# Nanobody substitutions against a thioesterase domain-containing protein

The target is a thioesterase domain-containing protein from Betaproteobacteria.

Target sequence: MAAFMQKIPFSQHLGIKVDALQKGMARLSMAIRPEFMTSWGTAHGGSILALLDITLSMTARTLYDPPRSIMTIDLSTQFIGTTTGILRAEGRVLKAGQTTVFCEGEARSDAGELVAKAIGTFRTRSPK

Starting nanobody, numbered sequentially along the chain: QVQLVESGGGSVQAGGSLRLSCAASGNTSRLFAMGWFRQGPGKEREGVASIVRSFGLTYYTDSVKGRFTISQDNAKNTIYLQMNSLKPEDTAMYFCAGMKIWIENWFQESNVDYWGRGTQVTVSS

The two are predicted to dock like this:
Amino acid sequence: MAAFMQKIPFSQHLGIKVDALQKGMARLSMAIRPEFMTSWGTAHGGSILALLDITLSMTARTLYDPPRSIMTIDLSTQFIGTTTGILRAEGRVLKAGQTTVFCEGEARSDAGELVAKAIGTFRTRSPK
Amino acid sequence: QVQLVESGGGSVQAGGSLRLSCAASGNTSRLFAMGWFRQGPGKEREGVASIVRSFGLTYYTDSVKGRFTISQDNAKNTIYLQMNSLKPEDTAMYFCAGMKIWIENWFQESNVDYWGRGTQVTVSS
């Protein structure tokens, strides 16, 4: 598990793993534990949202060296499927300005089936 | 395109310390991550440590955790490997590696885009 993710309590609590990083892209994954499920035994929409928000936020963060604080302004998600296993998300930058980053991404099951698609807007701030 | 130059290798007795340096030059904006690999006598080259440059995220193989520390000075395009509590099994040629993308199996050679020439580390009992 990446040391950066270990410093973020929410990401650590969710068990989020960094699978790949490059400028303008992040891939993250999360195992869907029982506490992350609906009463029907599949991934809760909130769990899917959490992974997508963190994935797209991290995607925006890859653009900046030194890193900047990233704040979610909006996240719009279409829930298309679900999963009981590992949820895998990828984010990509659509456009970046000086303080605003637009990203898109998707979450897929371990078998590669589409679970959700998202677009998001993120605000950057100067490092503390 | 990208050149990696290692330094700081040498001979040391077991229990000693060494610090390796790797300076990157050329089109270094392509290097999202850097790391260290090593090749012992008669062995395949294996990953030791890696760092995601803009995030400062560090990763280690189990055999060196707690003994080795990777660090960076991005103003100088340089990474370091502080090797403490050295053992004879740490004897190897140490190679600097540059990566355009970091992935979780960073320790595999197929994910390395640029190699240094290596610097020898010898640990005597």

All structures and binding effects here are computed rather than measured.

1. The starting nanobody is the first template, the design that a step modifies and is compared with. It receives F32Y/L57V. In CDR1, F32 rests against target L21, Q22, K23 and T62, while L57 in CDR2 meets target A3 and F4. F32Y/L57V is a predicted loss for binding, and the template stays. The variant has no reliable pose, so its contacts are unknown. The added hydroxyl may be hard to bury, or valine may be too short.

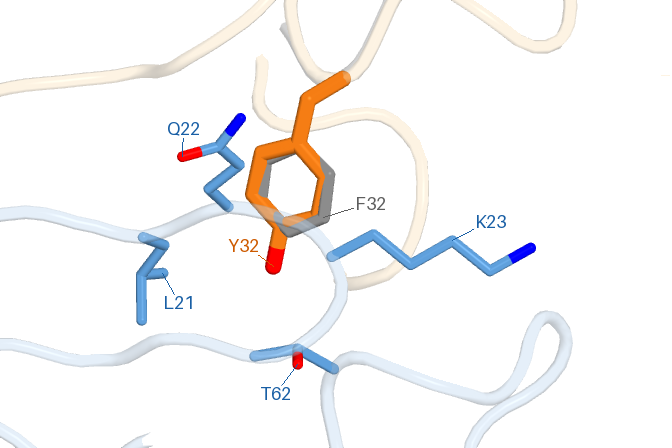
F32Y near target L21, Q22, K23 and T62, with the old side chain gray, the new one orange and target residues blue. Dashes in these pictures mark polar contacts in a single prediction; only those that persist from model to model count as bonds in the text.

2. V52I/F55Y alters CDR2, where V52 grazes target L21 and F55 lies against the target's helical residues M58, R61 and T62. With these substitutions, the binder is expected to bind the target less readily, and neither is kept. No dependable pose emerges. Both side chains grow, so crowding is a possible cause.

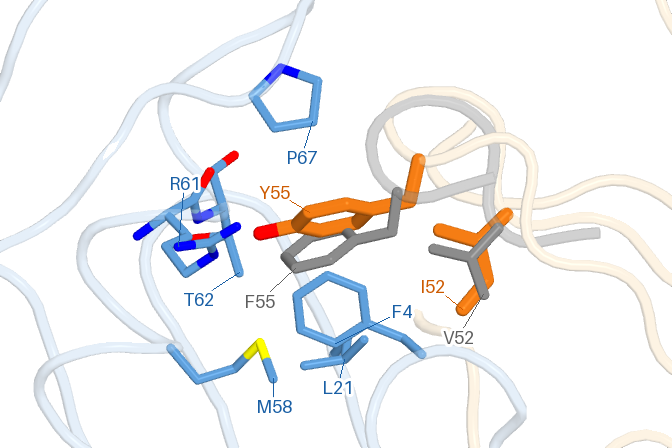
F55Y and V52I with target F4, L21, M58, R61 and T62.

3. S54Y/T58L replaces binder S54, which touches target D65, and binder T58, which has no consistent partner. The variant shows poorer predicted binding and is dropped. It cannot be placed on the target with confidence. Tyrosine may be too large for the space beside target D65, though the leucine could also be responsible.

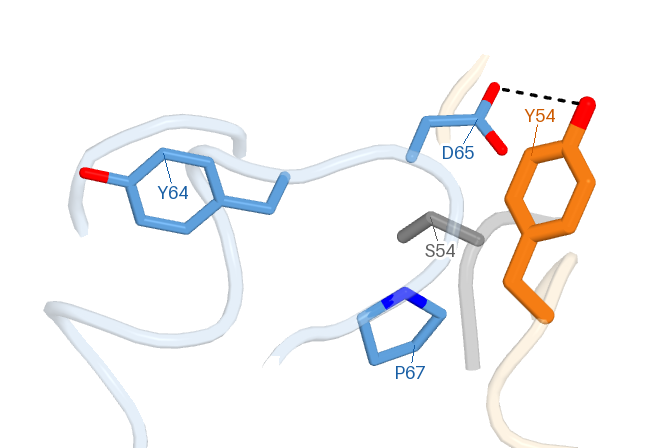
S54Y beside target Y64, D65 and P67.

4. F32D/F55V removes two binder rings: F32 from target L21, Q22, K23 and T62, and F55 from target M58, R61 and T62. The modelled interaction between the target and this variant suffers, so the template stands. The pose is uncertain, but a charged aspartate and a short valine probably cover less nonpolar surface than the rings do.

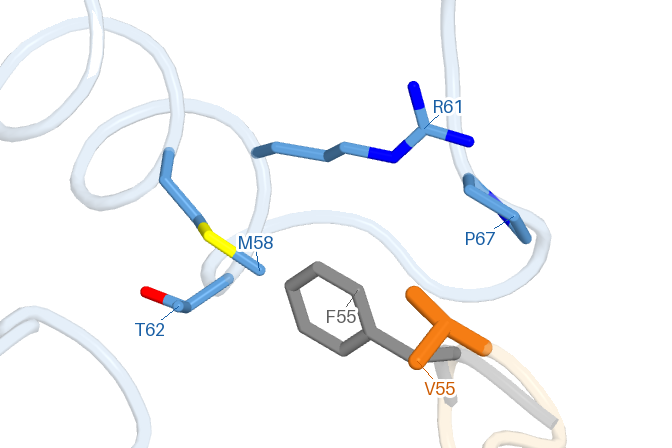
F55V, laid onto the template's pose, with target M58, R61, T62 and P67.

5. R53S/G56S changes two CDR2 residues that make no lasting contact with the target. Set against the template, the variant is predicted to bind tighter, and it becomes the new template. Binder S53 now brushes target D65, and S56 brushes target A3, F4 and K7. Such light contacts explain little. Replacing glycine may steady the loop, or removing arginine may ease its approach to a surface bearing target K7 and R61.

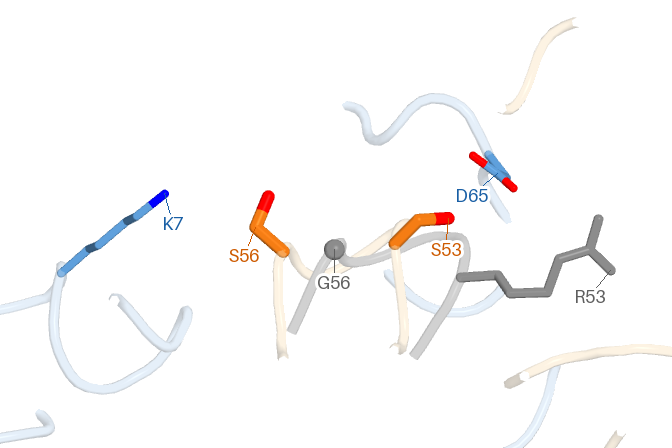
G56S and R53S with target K7 and D65.

6. In F32Y/F55S, binder F32 starts against target L21, Q22, K23 and T62. Binder F55, in this template, reaches target F4 and L21 as well as M58, R61 and T62. The pair is a large predicted loss for binding and is discarded. There is no trustworthy pose to inspect. Serine likely gives up most of the hydrophobic packing at 55, and the tyrosine's share cannot be separated out.

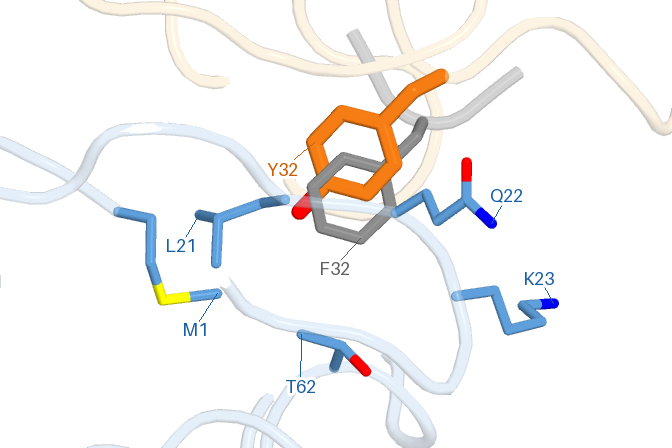
F32Y among target M1, L21, Q22, K23 and T62.

7. T58S/I103K changes binder T58, which now skims target M1, and I103 in CDR3, which sits on target A20. So modified, the binder is predicted to bind more readily, and both substitutions enter the template. S58 still skims target M1, while K103 only lightly touches target D19 and A20. A plausible reason is electrostatic: binder E104 lies near the likewise negative target D19, and a neighbouring lysine could offset their repulsion. The serine may contribute too.

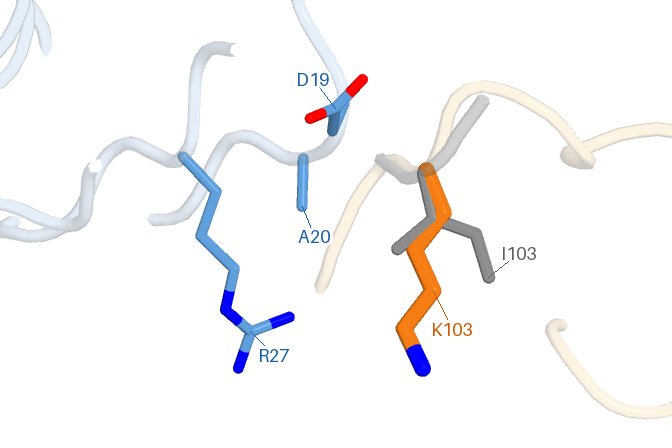
I103K with target D19, A20 and R27.

8. L57Y/I101F puts aromatic rings in place of binder L57, which contacts target F4, and I101 in CDR3, which contacts target Q22. The variant shows much poorer predicted binding, and the template is unchanged. Y57 reaches target F4 and K7, and F101 reaches target Q22 and M25. Binder W102 also gains target F4, and E104 gains a hydrogen bond to the backbone of target V18. However, binder F32 loses target K23, and S54 loses target D65. The added bulk may shift the binder away from contacts that matter more than the new ones.

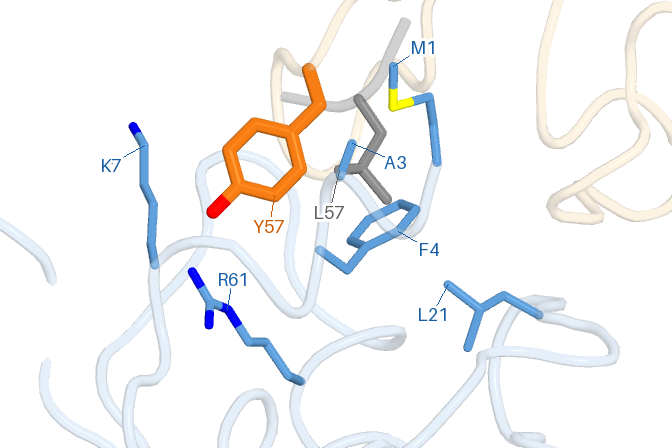
L57Y with target M1, A3, F4, K7, L21 and R61.

9. S58T/I101F restores threonine at binder position 58, where serine just reaches target M1, and again replaces I101 on target Q22. The computed interaction suffers greatly, and the pair is set aside. No reliable pose is available to explain it. Earlier templates carry T58, so the trouble may lie in the combination.

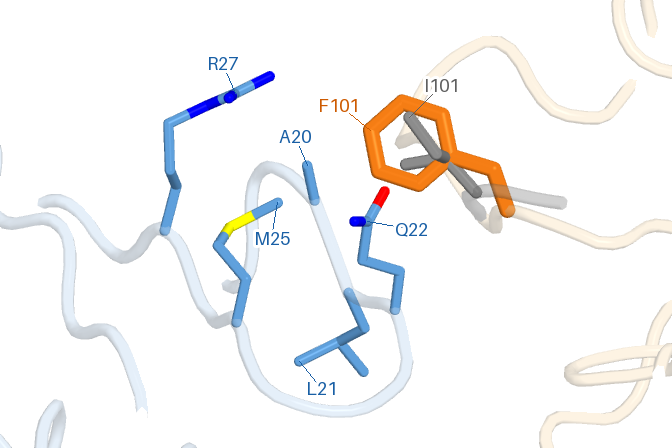
I101F near target A20, L21, Q22, M25 and R27.

10. S54G/F55Y removes the binder side chain touching target D65 and adds a hydroxyl to the ring lying among target F4, L21, M58, R61 and T62. Compared with the template, the variant is predicted to bind far more weakly and is not kept. Its placement is uncertain. Glycine may loosen the loop, and tyrosine may be too long or polar for this patch, which would agree with step 2.

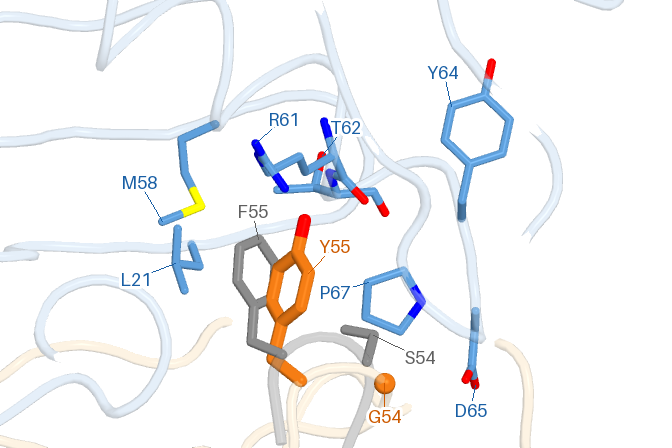
F55Y and S54G with target L21, M58, R61, T62 and D65.

11. F55L/I101F exchanges binder F55, on target F4, L21, M58, R61 and T62, for leucine, and binder I101, on target Q22, for phenylalanine. This is a large predicted gain for binding, and the variant becomes the template. L55 keeps those partners except F4, and F101 stays on target Q22. Nearby, binder L57 moves from target F4 to Q6, S58 makes a backbone hydrogen bond with target Q6, and Y59 hydrogen-bonds to the backbone of target F4. Leucine may preserve hydrophobic packing while letting the target's N-terminal segment settle along CDR2. Because I101F also appears in the losses of steps 8 and 9, its effect may depend on its partner; neither substitution is tested alone.

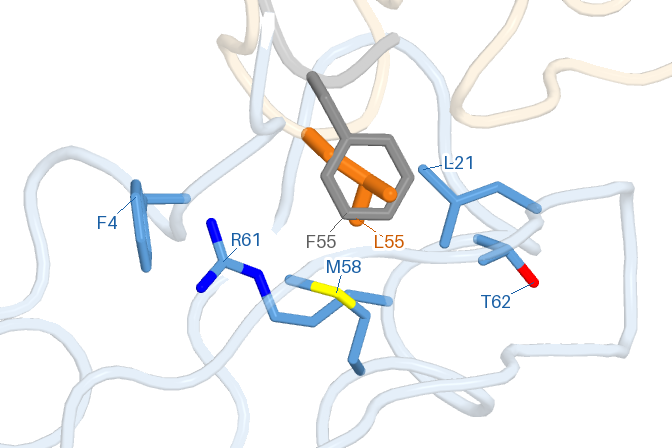
F55L with target F4, L21, M58, R61 and T62.

12. L57Y/S58T changes binder L57, which leans on target Q6, and S58, which makes the backbone hydrogen bond with it. Carrying this pair, the binder is expected to bind far less readily, so the template holds. Y57 lies on target F4 and M5, and T58 has no stable contact. Binder L55 loses target T62, and Y59 no longer packs against target Q6. The larger side chains seem to disrupt the arrangement around Q6.

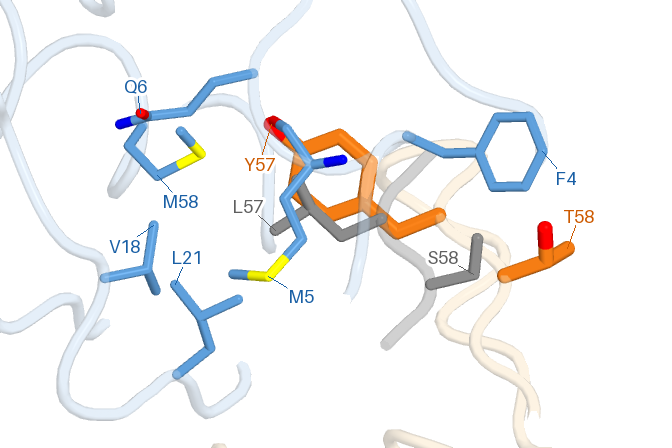
L57Y and S58T with target F4, M5, Q6, V18, L21 and M58.

13. L57Y/K103D replaces binder L57, on target Q6, and K103, in glancing contact with target D19 and A20. The variant shows poorer computed binding and is dropped. Y57 contacts target M5, Q6 and M58 and hydrogen-bonds to the Q6 backbone, while D103 rests on target A20. Binder S54 shifts from target D65 to T62, L55 loses target T62, and E104 stops packing against target D19. Tyrosine may displace CDR2, and aspartate probably adds repulsion near target D19.

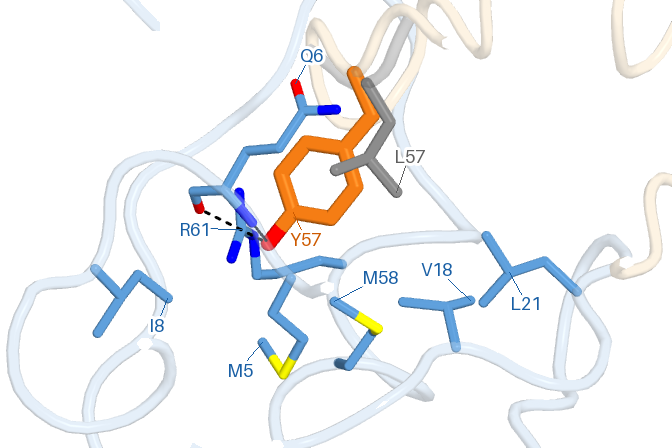
L57Y among target M5, Q6, I8, M58 and R61.

14. Y59A/W102F shrinks two binder aromatics. Y59 touches target A3 and Q6 and hydrogen-bonds to the F4 backbone. W102 covers target A3, V18 and L21, with a backbone-to-backbone hydrogen bond to L21. The predicted interaction suffers badly, and neither substitution is kept. No confident placement is found. Alanine cannot supply tyrosine's ring or hydroxyl, and phenylalanine offers less surface than tryptophan, so either could account for the loss.

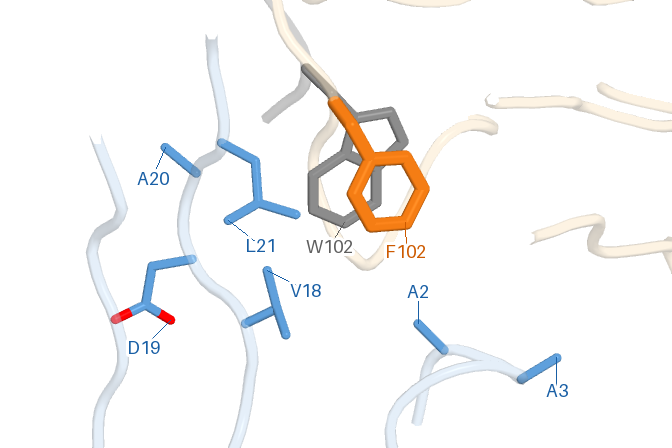
W102F with target A3, V18, D19, A20 and L21.

15. F32L/L55S changes binder F32, against target L21, Q22, K23 and T62, and L55, against target L21, M58, R61 and T62. Relative to the template, the variant is predicted to bind much more weakly, and the template remains. Its pose is unreliable. Both substitutions probably thin the hydrophobic cover over target L21 and T62.

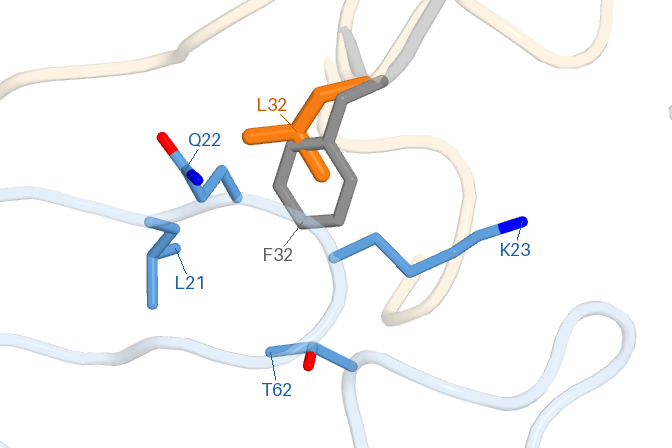
F32L, laid onto the template's pose, with target L21, Q22, K23 and T62.

The best design is the template from step 11. It carries R53S/F55L/G56S/T58S/I101F/I103K, has a confidently modelled interface, and is predicted to bind far better than the starting nanobody.

Final sequence: QVQLVESGGGSVQAGGSLRLSCAASGNTSRLFAMGWFRQGPGKEREGVASIVSSLSLSYYTDSVKGRFTISQDNAKNTIYLQMNSLKPEDTAMYFCAGMKFWKENWFQESNVDYWGRGTQVTVSS

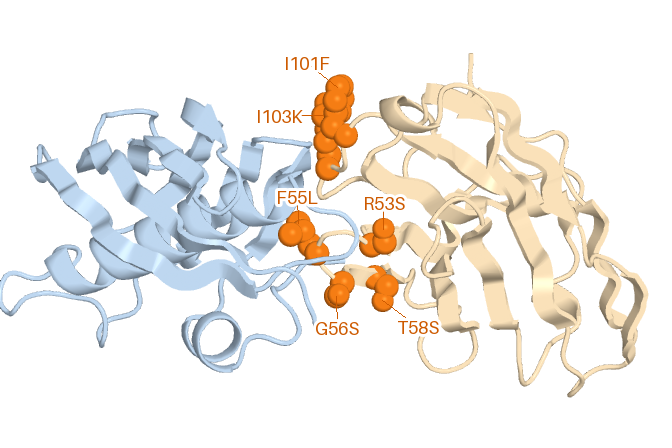
The whole final complex, with the target pale blue, the binder pale orange and side chains that differ from the start as orange spheres.

Against this target, the predictions favor a hydrophobic cluster around target L21: phenylalanine at binder position 32, tryptophan at 102, and leucine at 55, which also meets target M58, R61 and T62. In CDR2 they favor small serines at 53, 54 and 56, followed by L57, S58 and Y59 holding the target's N-terminal segment around Q6. In CDR3, binder W102 and E104 make backbone hydrogen bonds with target L21 and D19. Lysine at 103 appears to suit that acidic neighbourhood, and F101 on target Q22 is favored only alongside L55.

The predictions disfavor variants that replace binder F32, put tyrosine, valine or serine at 55, put tyrosine or valine at 57, or put tyrosine or glycine at 54. The same holds for those that restore threonine at 58, place aspartate at 103, or shrink Y59 and W102 together. Every substitution is tried as part of a pair, so each of these single-position preferences is an inference.